The target is an HTH AraC/XylS-type domain-containing protein from Acidobacteriota.

Target sequence: MNKADSRDTADRLSAIVANSLDTQAKTQDLARQAYQSRTQFHRLFRIVVEETPGAMRRRLLLERAAYQLAHTGMSVTDVALDANYGSLEAFTRGFRKAFRISPSLYRRMRDPHFH

Starting binder: SFLEDAKQIVREYKEEMEKASEDDHQKIAEIAKKYTNKLKDLYDKIVEDAEKNGGKMTEEQKILLLIILIVIAAIPPELIYKYGPIATMIYANN

Computed backbone of the complex, before any changes:
Amino acid sequence: MNKADSRDTADRLSAIVANSLDTQAKTQDLARQAYQSRTQFHRLFRIVVEETPGAMRRRLLLERAAYQLAHTGMSVTDVALDANYGSLEAFTRGFRKAFRISPSLYRRMRDPHFH
Amino acid sequence: SFLEDAKQIVREYKEEMEKASEDDHQKIAEIAKKYTNKLKDLYDKIVEDAEKNGGKMTEEQKILLLIILIVIAAIPPELIYKYGPIATMIYANN
Repeated sequence: MNKADSRDTADRLSAIVANSLDTQAKTQDLARQAYQSRTQFHRLFRIVVEETPGAMRRRLLLERAAYQLAHTGMSVTDVALDANYGSLEAFTRGFRKAFRISPSLYRRMRDPHFH
Repeated sequence: SFLEDAKQIVREYKEEMEKASEDDHQKIAEIAKKYTNKLKDLYDKIVEDAEKNGGKMTEEQKILLLIILIVIAAIPPELIYKYGPIATMIYANN
């Protein structure tokens, strides 16, 4: 009973996270799927990670965007859509806040083979 | 205590990643593996502690396990620096 209960709980949590890799589940929605308080999840997440779940997701998407700008031929517009931005203007603002320069300039500076 | 341990592991991971050159893929993979293992060890300790206490996890322990798993998924794997675990999760939904 004792050992199996703890392991069963851990297995369920693992399955929830693994299944999120196949969907567009937001990080904060994982607490709801695990039948846990979203407020306490947000609080503890901020303590451990020192950023909100939404901020972490946005940062990771912007890091992917920077990679795409430097190493692929994707248009800036397609990179913005892939980063889940509703407009090129919003993407440009978010990218500049994170990387201090525009997406177009970042591409030029980071890809010497792209002329 | 487990909470502070998790916080410290994440802090150390971020510090080592900040020091690594973004083009040094071997170093990035080493850091990713090191901290994935540290987080997995902490995960196991929390489960073992609950087993010693009659198999009951507190709500805080359950939430901490979930957070640990999410952070592990965000750490890039050794061979896939372009699409790390959390980035693969995000990109796979495209």

Every structure and every effect of a sequence change described here is a computed prediction, not a measurement.

## Candidate 1

Q: What consequence does Ala6→Phe + Ile63→Tyr + Leu69→Val in the binder have for predicted binding?

A: It becomes much weaker, with no reliable pose. In the starting design, Ala6 touches the target's Val48, Ile63 its Gln36, Gln40, Phe41 and Leu44, and Leu69 its Leu13, Ser14 and Val17. The new rings may be too bulky, but no swap is tested alone.

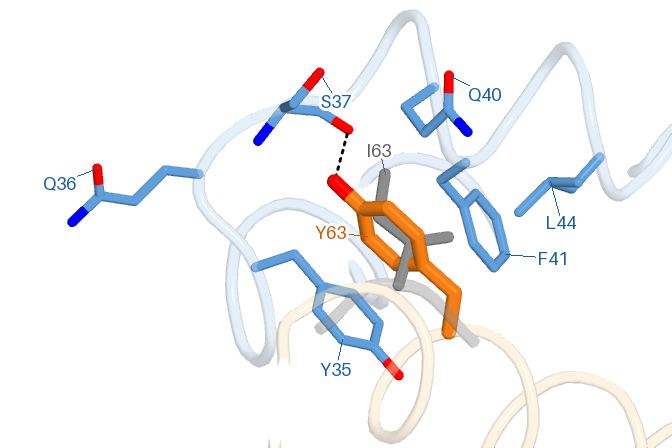
Ile63→Tyr near the target's Gln40, Phe41 and Leu44, with the old side chain gray, the new one orange and target residues blue. Each close-up shows one of several predicted models, with close polar atoms joined by dashes; only those that persist from model to model count as bonds in the text.

## Candidate 2

Q: Could Lys7→Arg + Pro77→Ser + Ala92→Leu weaken the interaction?

A: Unlikely; it is predicted to strengthen it greatly, and this becomes the running best. In the binder's first helix, Arg7 lies against the target's Ile47 and Val48, which lysine only grazed. Ser77 and Leu92 make no lasting contact, yet binder Glu78 gains a salt bridge to target Arg59, despite nearby Glu63, and binder Tyr81 meets that Glu63. Removing a proline may let the third helix settle, though the credit cannot be divided.

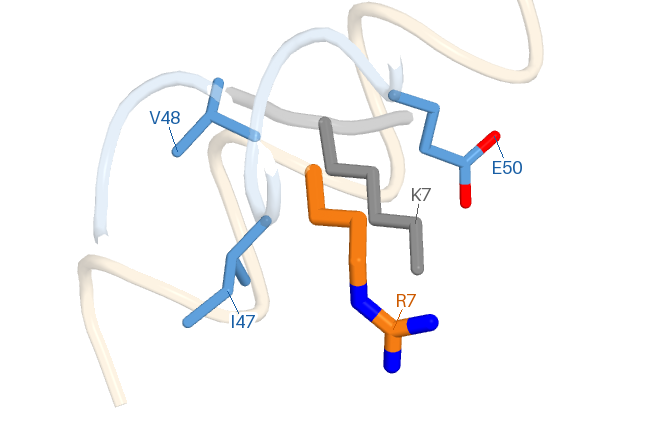
Lys7→Arg beside the target's Ile47, Val48 and Glu50.

## Candidate 3

Q: Does Ala50→Gly + Met57→Val + Glu59→Asp raise, lower or preserve predicted binding?

A: It preserves it, and the running best stays. In a binder loop, Val57 keeps methionine's contact with the target's Thr9 but loses Ser6. Binder positions 50 and 59 only brush the target before and after, so they probably have little to lose.

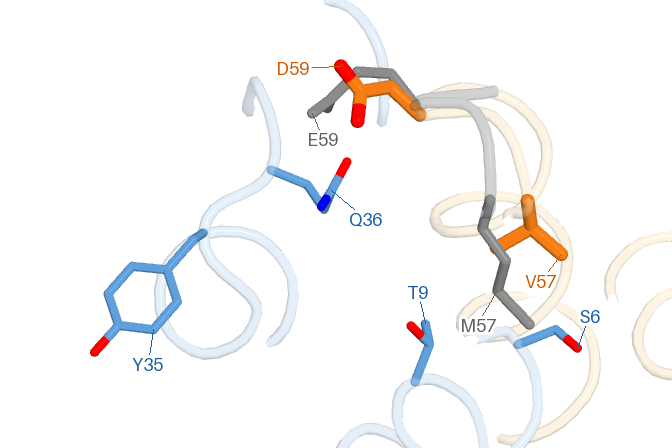
Met57→Val and Glu59→Asp with the target's Ser6, Thr9 and Gln36.

## Candidate 4

Q: How does predicted affinity change with Arg7→Lys + Leu66→Ile + Glu78→Tyr?

A: It holds steady, so nothing is kept. Lys7 gives up the target's Val48 but pairs with its Glu50, and Ile66 loosens against its Phe41. Tyr78 trades the salt bridge for packing on target Arg59, Leu60 and Glu63 and a hydrogen bond to Met56's backbone. Gains and losses may cancel.

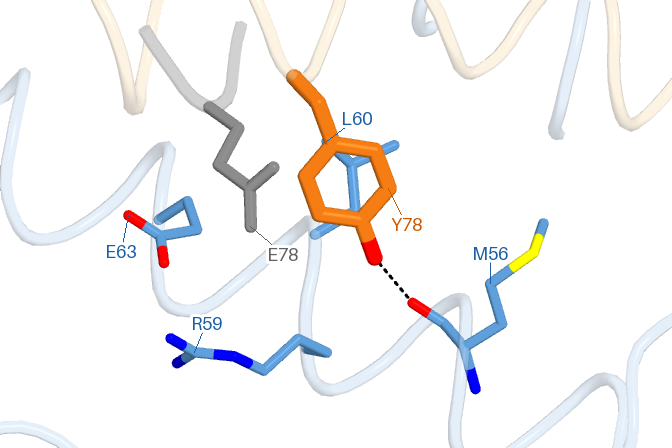
Glu78→Tyr among the target's Met56, Arg59, Leu60 and Glu63.

## Candidate 5

Q: Weaker or stronger in prediction: the binder with Glu59→Ser + Leu66→Met + Tyr81→Phe?

A: Neither, and the running best stands. Ser59 hydrogen-bonds to the target's Gln36 and Gln40, while Met66 leaves its Phe41 for Leu13, Leu30 and Ala34. Phe81 rests on target Glu63, Arg64 and Tyr67 just as tyrosine does, suggesting that the hydroxyl is dispensable here.

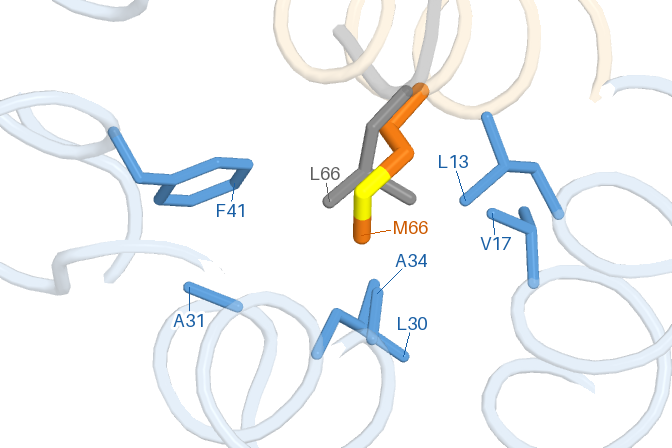
Leu66→Met amid the target's Leu13, Leu30, Ala34 and Phe41.

## Candidate 6

Q: Any predicted binding penalty from Gly55→Tyr?

A: Yes, a large one, and no dependable pose remains. Gly55 sits in a binder loop that skims the target's Asn2, Asp5 and Ser6. A ring may not fit there, or the turn may need backbone angles that glycine adopts most easily.

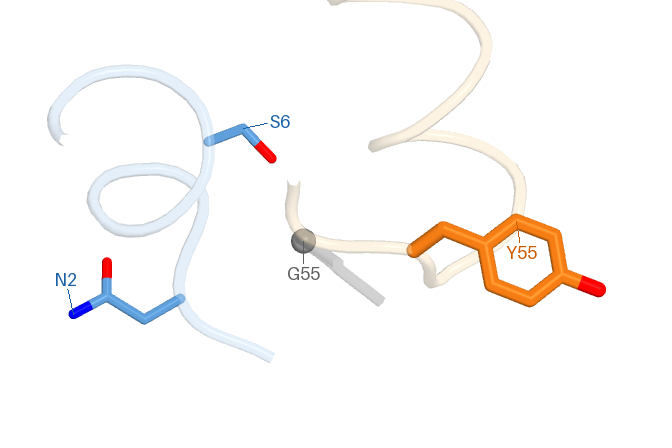
Gly55→Tyr laid onto the earlier pose, near the target's Asn2 and Ser6.

## Candidate 7

Q: What does Ala6→Ile + Lys62→Pro + Ile67→Glu do to modelled binding?

A: It becomes far weaker, and the binder cannot be placed with confidence. Beforehand, Ala6 touches the target's Val48, Lys62 its Thr9 and Gln36, and Ile67 its hydrophobic Phe41, Leu44, Phe45 and Val48. Burying a charge in that patch and putting proline in the third helix are both plausible causes.

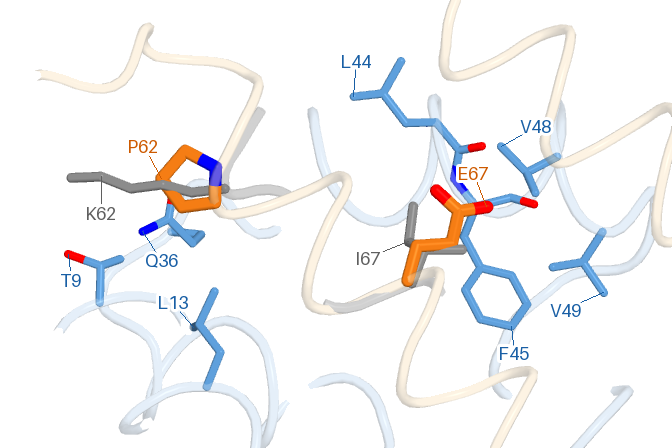
Ile67→Glu and Lys62→Pro laid onto the earlier pose, with the target's Thr9, Gln36, Leu44, Phe45 and Val48.

## Candidate 8

Q: Could Leu3→Tyr + Lys14→Pro + Tyr81→Thr weaken the interaction?

A: Yes, it is predicted to weaken it. Pro14 loses lysine's hydrogen bond to the backbone of target Val49 and may distort the first helix. Tyr3 keeps the target's Leu44 but exchanges Ile47 for Val48. Thr81 retains tyrosine's partners, though with less surface to offer.

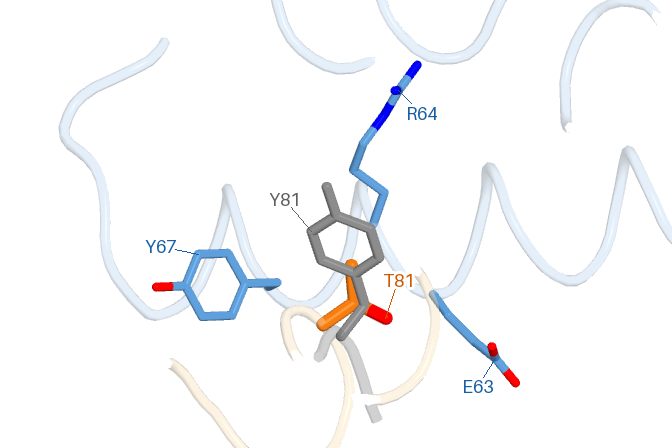
Tyr81→Thr facing the target's Glu63, Arg64 and Tyr67.

## Candidate 9

Q: Is predicted binding raised, lowered or preserved by Asn94→Gln?

A: Preserved, so the swap is not adopted. This is the binder's last residue, and neither amide makes lasting contact with the target.

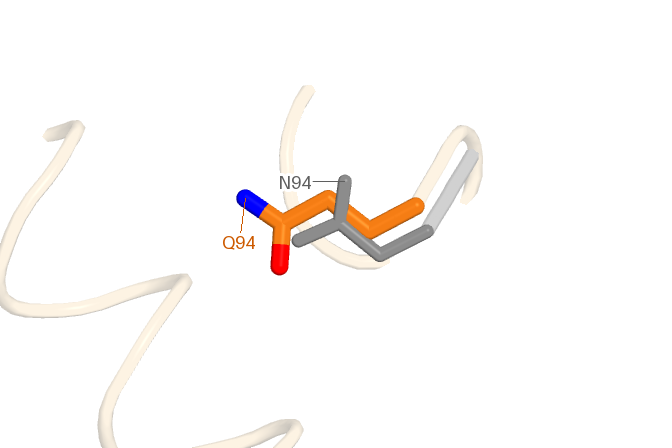
Asn94→Gln, with no target residue close enough to draw.

## Candidate 10

Q: What happens to predicted affinity with Leu69→Tyr + Ala73→Trp + Ala74→Glu?

A: It falls. Along the third helix, Tyr69 keeps the target's Ser14 and Val17 but loses Leu13, and Trp73 touches its Leu21 as alanine did. Glu74 presses a charge against target Met56 and Leu60, which alanine barely reached. That mismatch or the added bulk could be responsible.

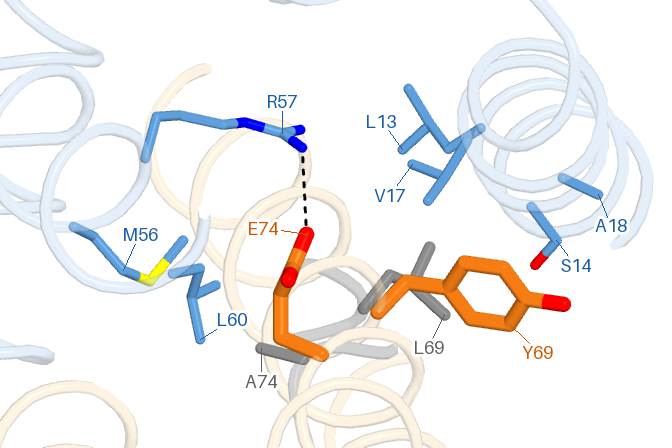
Leu69→Tyr and Ala74→Glu with the target's Leu13, Ser14, Val17, Met56 and Leu60.

## Candidate 11

Q: Is the binder with Arg7→Met + Ile70→Val + Glu78→Phe predicted to bind more weakly or more strongly?

A: More weakly, in a shifted pose. Met7 keeps arginine's partners, but the shorter Val70 leaves the target's Leu30 and Phe41 for Leu13 and Val17. Phe78 covers target Met56, Arg59, Leu60 and Glu63 without a salt bridge. Either that loss or the departure from Phe41 may matter.

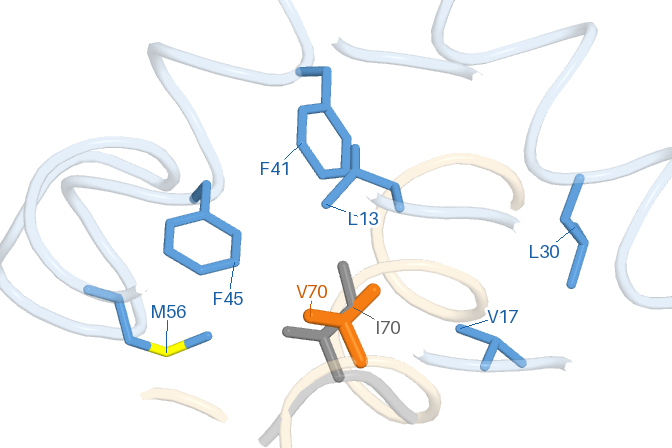
Ile70→Val among the target's Leu13, Val17, Leu30 and Phe41.

## Candidate 12

Q: Does Lys19→Ala carry a predicted penalty?

A: None, and no bonus either, so the lysine stays. Neither side chain at this first-helix position engages the target.

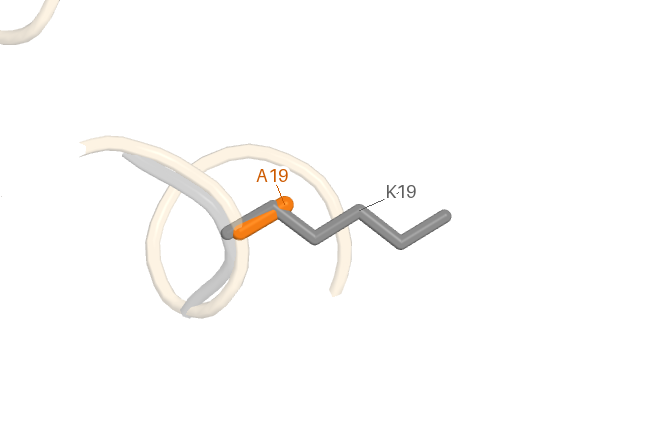
Lys19→Ala, with no target residue within drawing range.

## Candidate 13

Q: What consequence does Pro76→Ile have for computed binding?

A: It becomes stronger, and this is the new running best. Proline made no stable contact, whereas isoleucine rests on the target's Val17. The pose shifts: binder Ile70 reaches target Phe45, Ala74 meets target Met56, and Glu59 hydrogen-bonds to target Ser37. Binder Tyr43 and Met57 let go of target Ala10 and Ser6, respectively. The gain probably reflects both better hydrophobic packing and a third helix freed of proline.

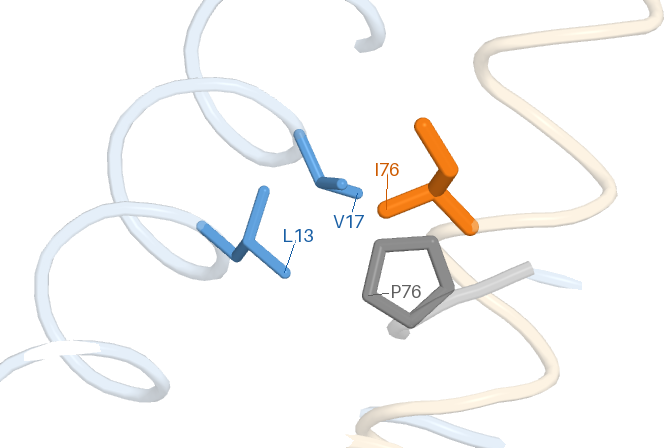
Pro76→Ile beside the target's Leu13 and Val17.

## Candidate 14

Q: Could Leu3→Ala + Ala74→Val + Lys82→Gly weaken the interaction?

A: Yes, the predicted weakening is severe. Ala3 scarcely reaches the target's Leu44 and Ile47, which leucine covered, and Gly82 loses lysine's contact with its Glu63. Val74 adds target Leu60 to Met56, but binder Ile70 slips off target Phe45. Lost packing is a reasonable explanation, though no single swap can be blamed.

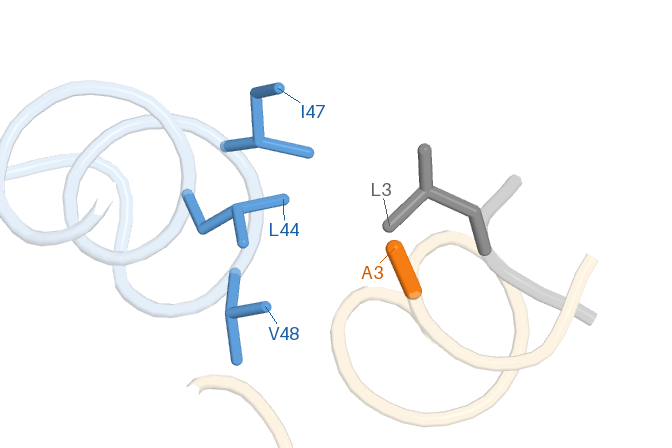
Leu3→Ala opposite the target's Leu44, Ile47 and Val48.

## Candidate 15

Q: Does Leu66→Ala raise, lower or preserve modelled binding?

A: It preserves it, and the running best is unchanged. The pose moves, and alanine loses leucine's contact with the target's Phe41. Binder Ile63, Ile67 and Ile70 also cover that ring in the running best, perhaps making Leu66 redundant.

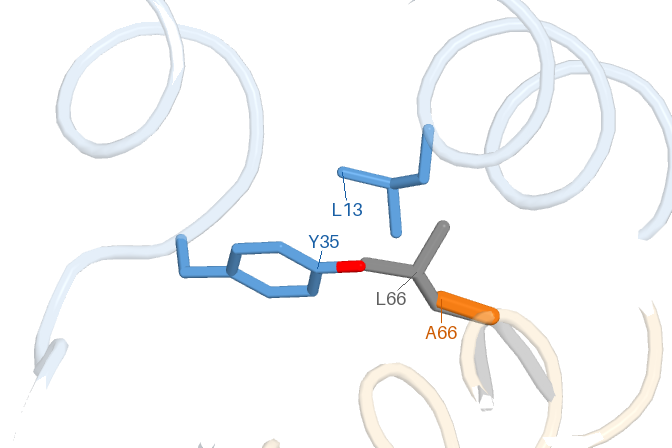
Leu66→Ala with the old binder laid onto the new pose, near the target's Leu13 and Tyr35.

## Candidate 16

Q: How does predicted affinity respond to Arg7→Lys + Glu78→Phe + Tyr81→Phe?

A: It falls. Lys7 loses the target's Val48, Phe78 replaces the salt bridge to its Arg59 with packing, and Phe81 adds its Glu63. As the pose shifts, binder Ile70 leaves target Phe45. Lys7 and Phe81 each appeared in neutral candidates, while Phe78 has accompanied a decline before, so suspicion falls on it without proof.

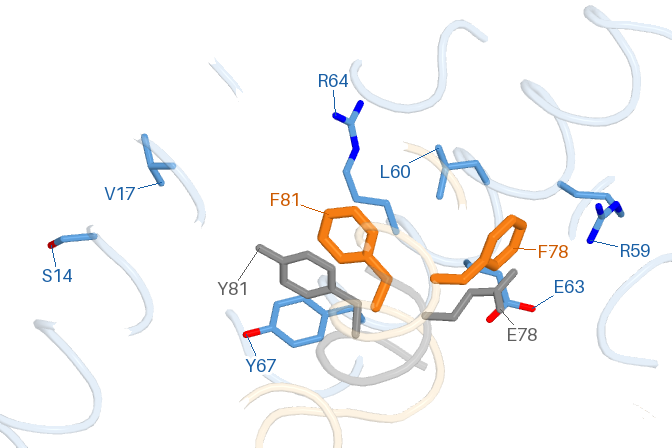
Tyr81→Phe and Glu78→Phe along the target's Arg59, Leu60, Glu63, Arg64 and Tyr67.

## Candidate 17

Q: Weaker or stronger, as modelled: the binder with Ala6→Gln + Glu59→Met + Leu64→Phe?

A: Neither, so none is carried forward. In a shifted pose, Gln6 still touches the target's Val48, and Phe64 reaches its Leu44. Met59 exchanges the hydrogen bond to target Ser37 for packing on Gln33, Ala34 and Ser37. Evidently binder position 6 can accept something larger than alanine.

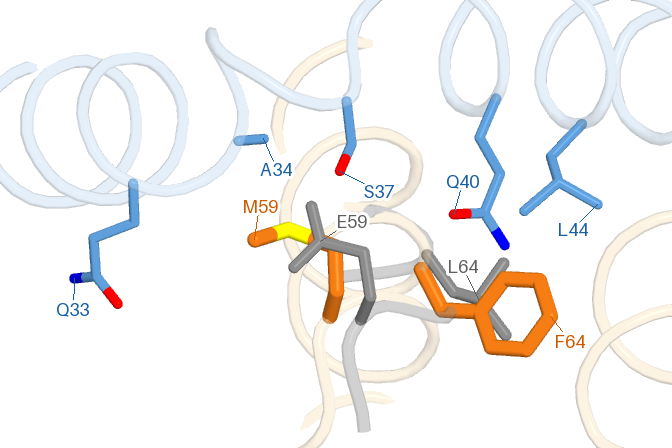
Glu59→Met and Leu64→Phe with the old binder laid onto the new pose, near the target's Gln33, Ala34, Ser37 and Leu44.

## Candidate 18

Q: Any expected binding penalty from Ile67→Lys + Tyr81→Val + Lys82→Arg?

A: Yes, a heavy one, with no credible pose. The swaps remove Tyr81's ring from the target's Arg64 and Tyr67, alter Lys82 beside its Glu63, and put a charge where Ile67 meets its hydrophobic patch. Either charge at binder position 67 has now accompanied a collapse, although always alongside other swaps.

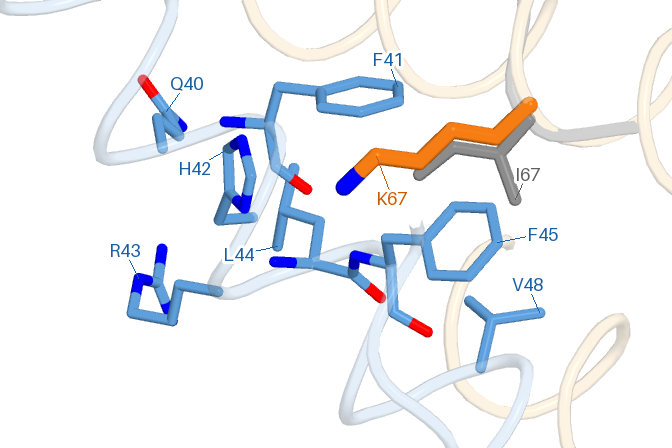
Ile67→Lys laid onto the earlier pose, by the target's Phe41, Leu44, Phe45 and Val48.

## Candidate 19

Q: What consequence does Ala74→Glu have for predicted binding?

A: It becomes much weaker. Glutamate still touches the target's Met56 and even forms a salt bridge with its Arg59, but also approaches its like-charged Glu63. The pose shifts, pulling binder Ile70 off target Phe45 and binder Glu78 off target Leu60. A charge beside this greasy surface seems to cost more than the ion pair repays.

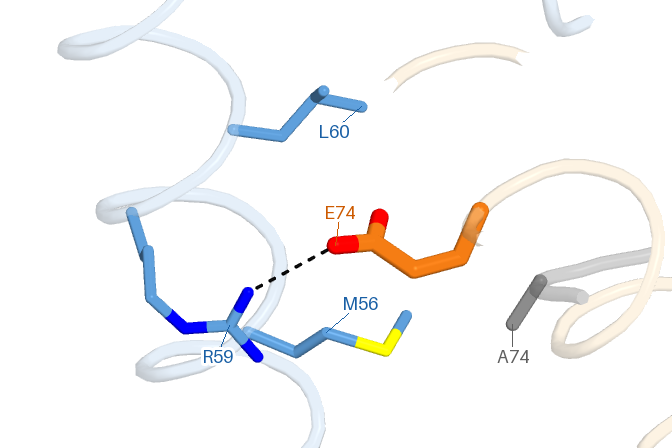
Ala74→Glu beside the target's Met56, Arg59 and Leu60.

## What the target wants

The best design overall is candidate 13, carrying Lys7→Arg + Pro76→Ile + Pro77→Ser + Ala92→Leu. It has a confidently modelled interface and is predicted to bind far better than the starting design.

Final binder: SFLEDARQIVREYKEEMEKASEDDHQKIAEIAKKYTNKLKDLYDKIVEDAEKNGGKMTEEQKILLLIILIVIAAIISELIYKYGPIATMIYLNN

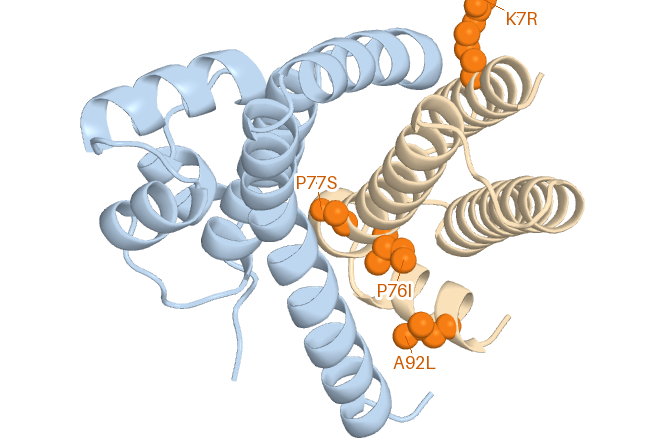
The final complex, with the target pale blue, the binder pale orange and side chains that differ from the start as orange spheres.

The predictions favor a hydrophobic face on the binder's third helix, with Ile63, Ile67 and Ile70 covering the target's Phe41, Leu44, Phe45 and Val48. Two single swaps give the clearest guidance on that helix: isoleucine beats proline at 76, against target Val17, and alanine beats glutamate at 74, against target Met56.

The binder's first helix extends the packing, with Leu3, Ala6 and Arg7 over target Leu44, Ile47 and Val48. Its long basic side chains add polar links, Arg11 to target Glu50 and Lys14 to the backbone of target Val49. Farther along the interface, the favored design pairs binder Glu78 with target Arg59, lays Tyr81's ring on target Arg64 and Tyr67, and sets Lys82 against target Glu63. Binder positions 19, 59, 66 and 94 appear forgiving.

The predictions argue against glutamate at binder position 74 and against a bulky replacement for Gly55. Less certainly, because the swaps came in groups, they disfavor charge at 67, a ring at 63, phenylalanine at 78, shrinking Leu3 or Ile70, and new prolines in the contacting helices.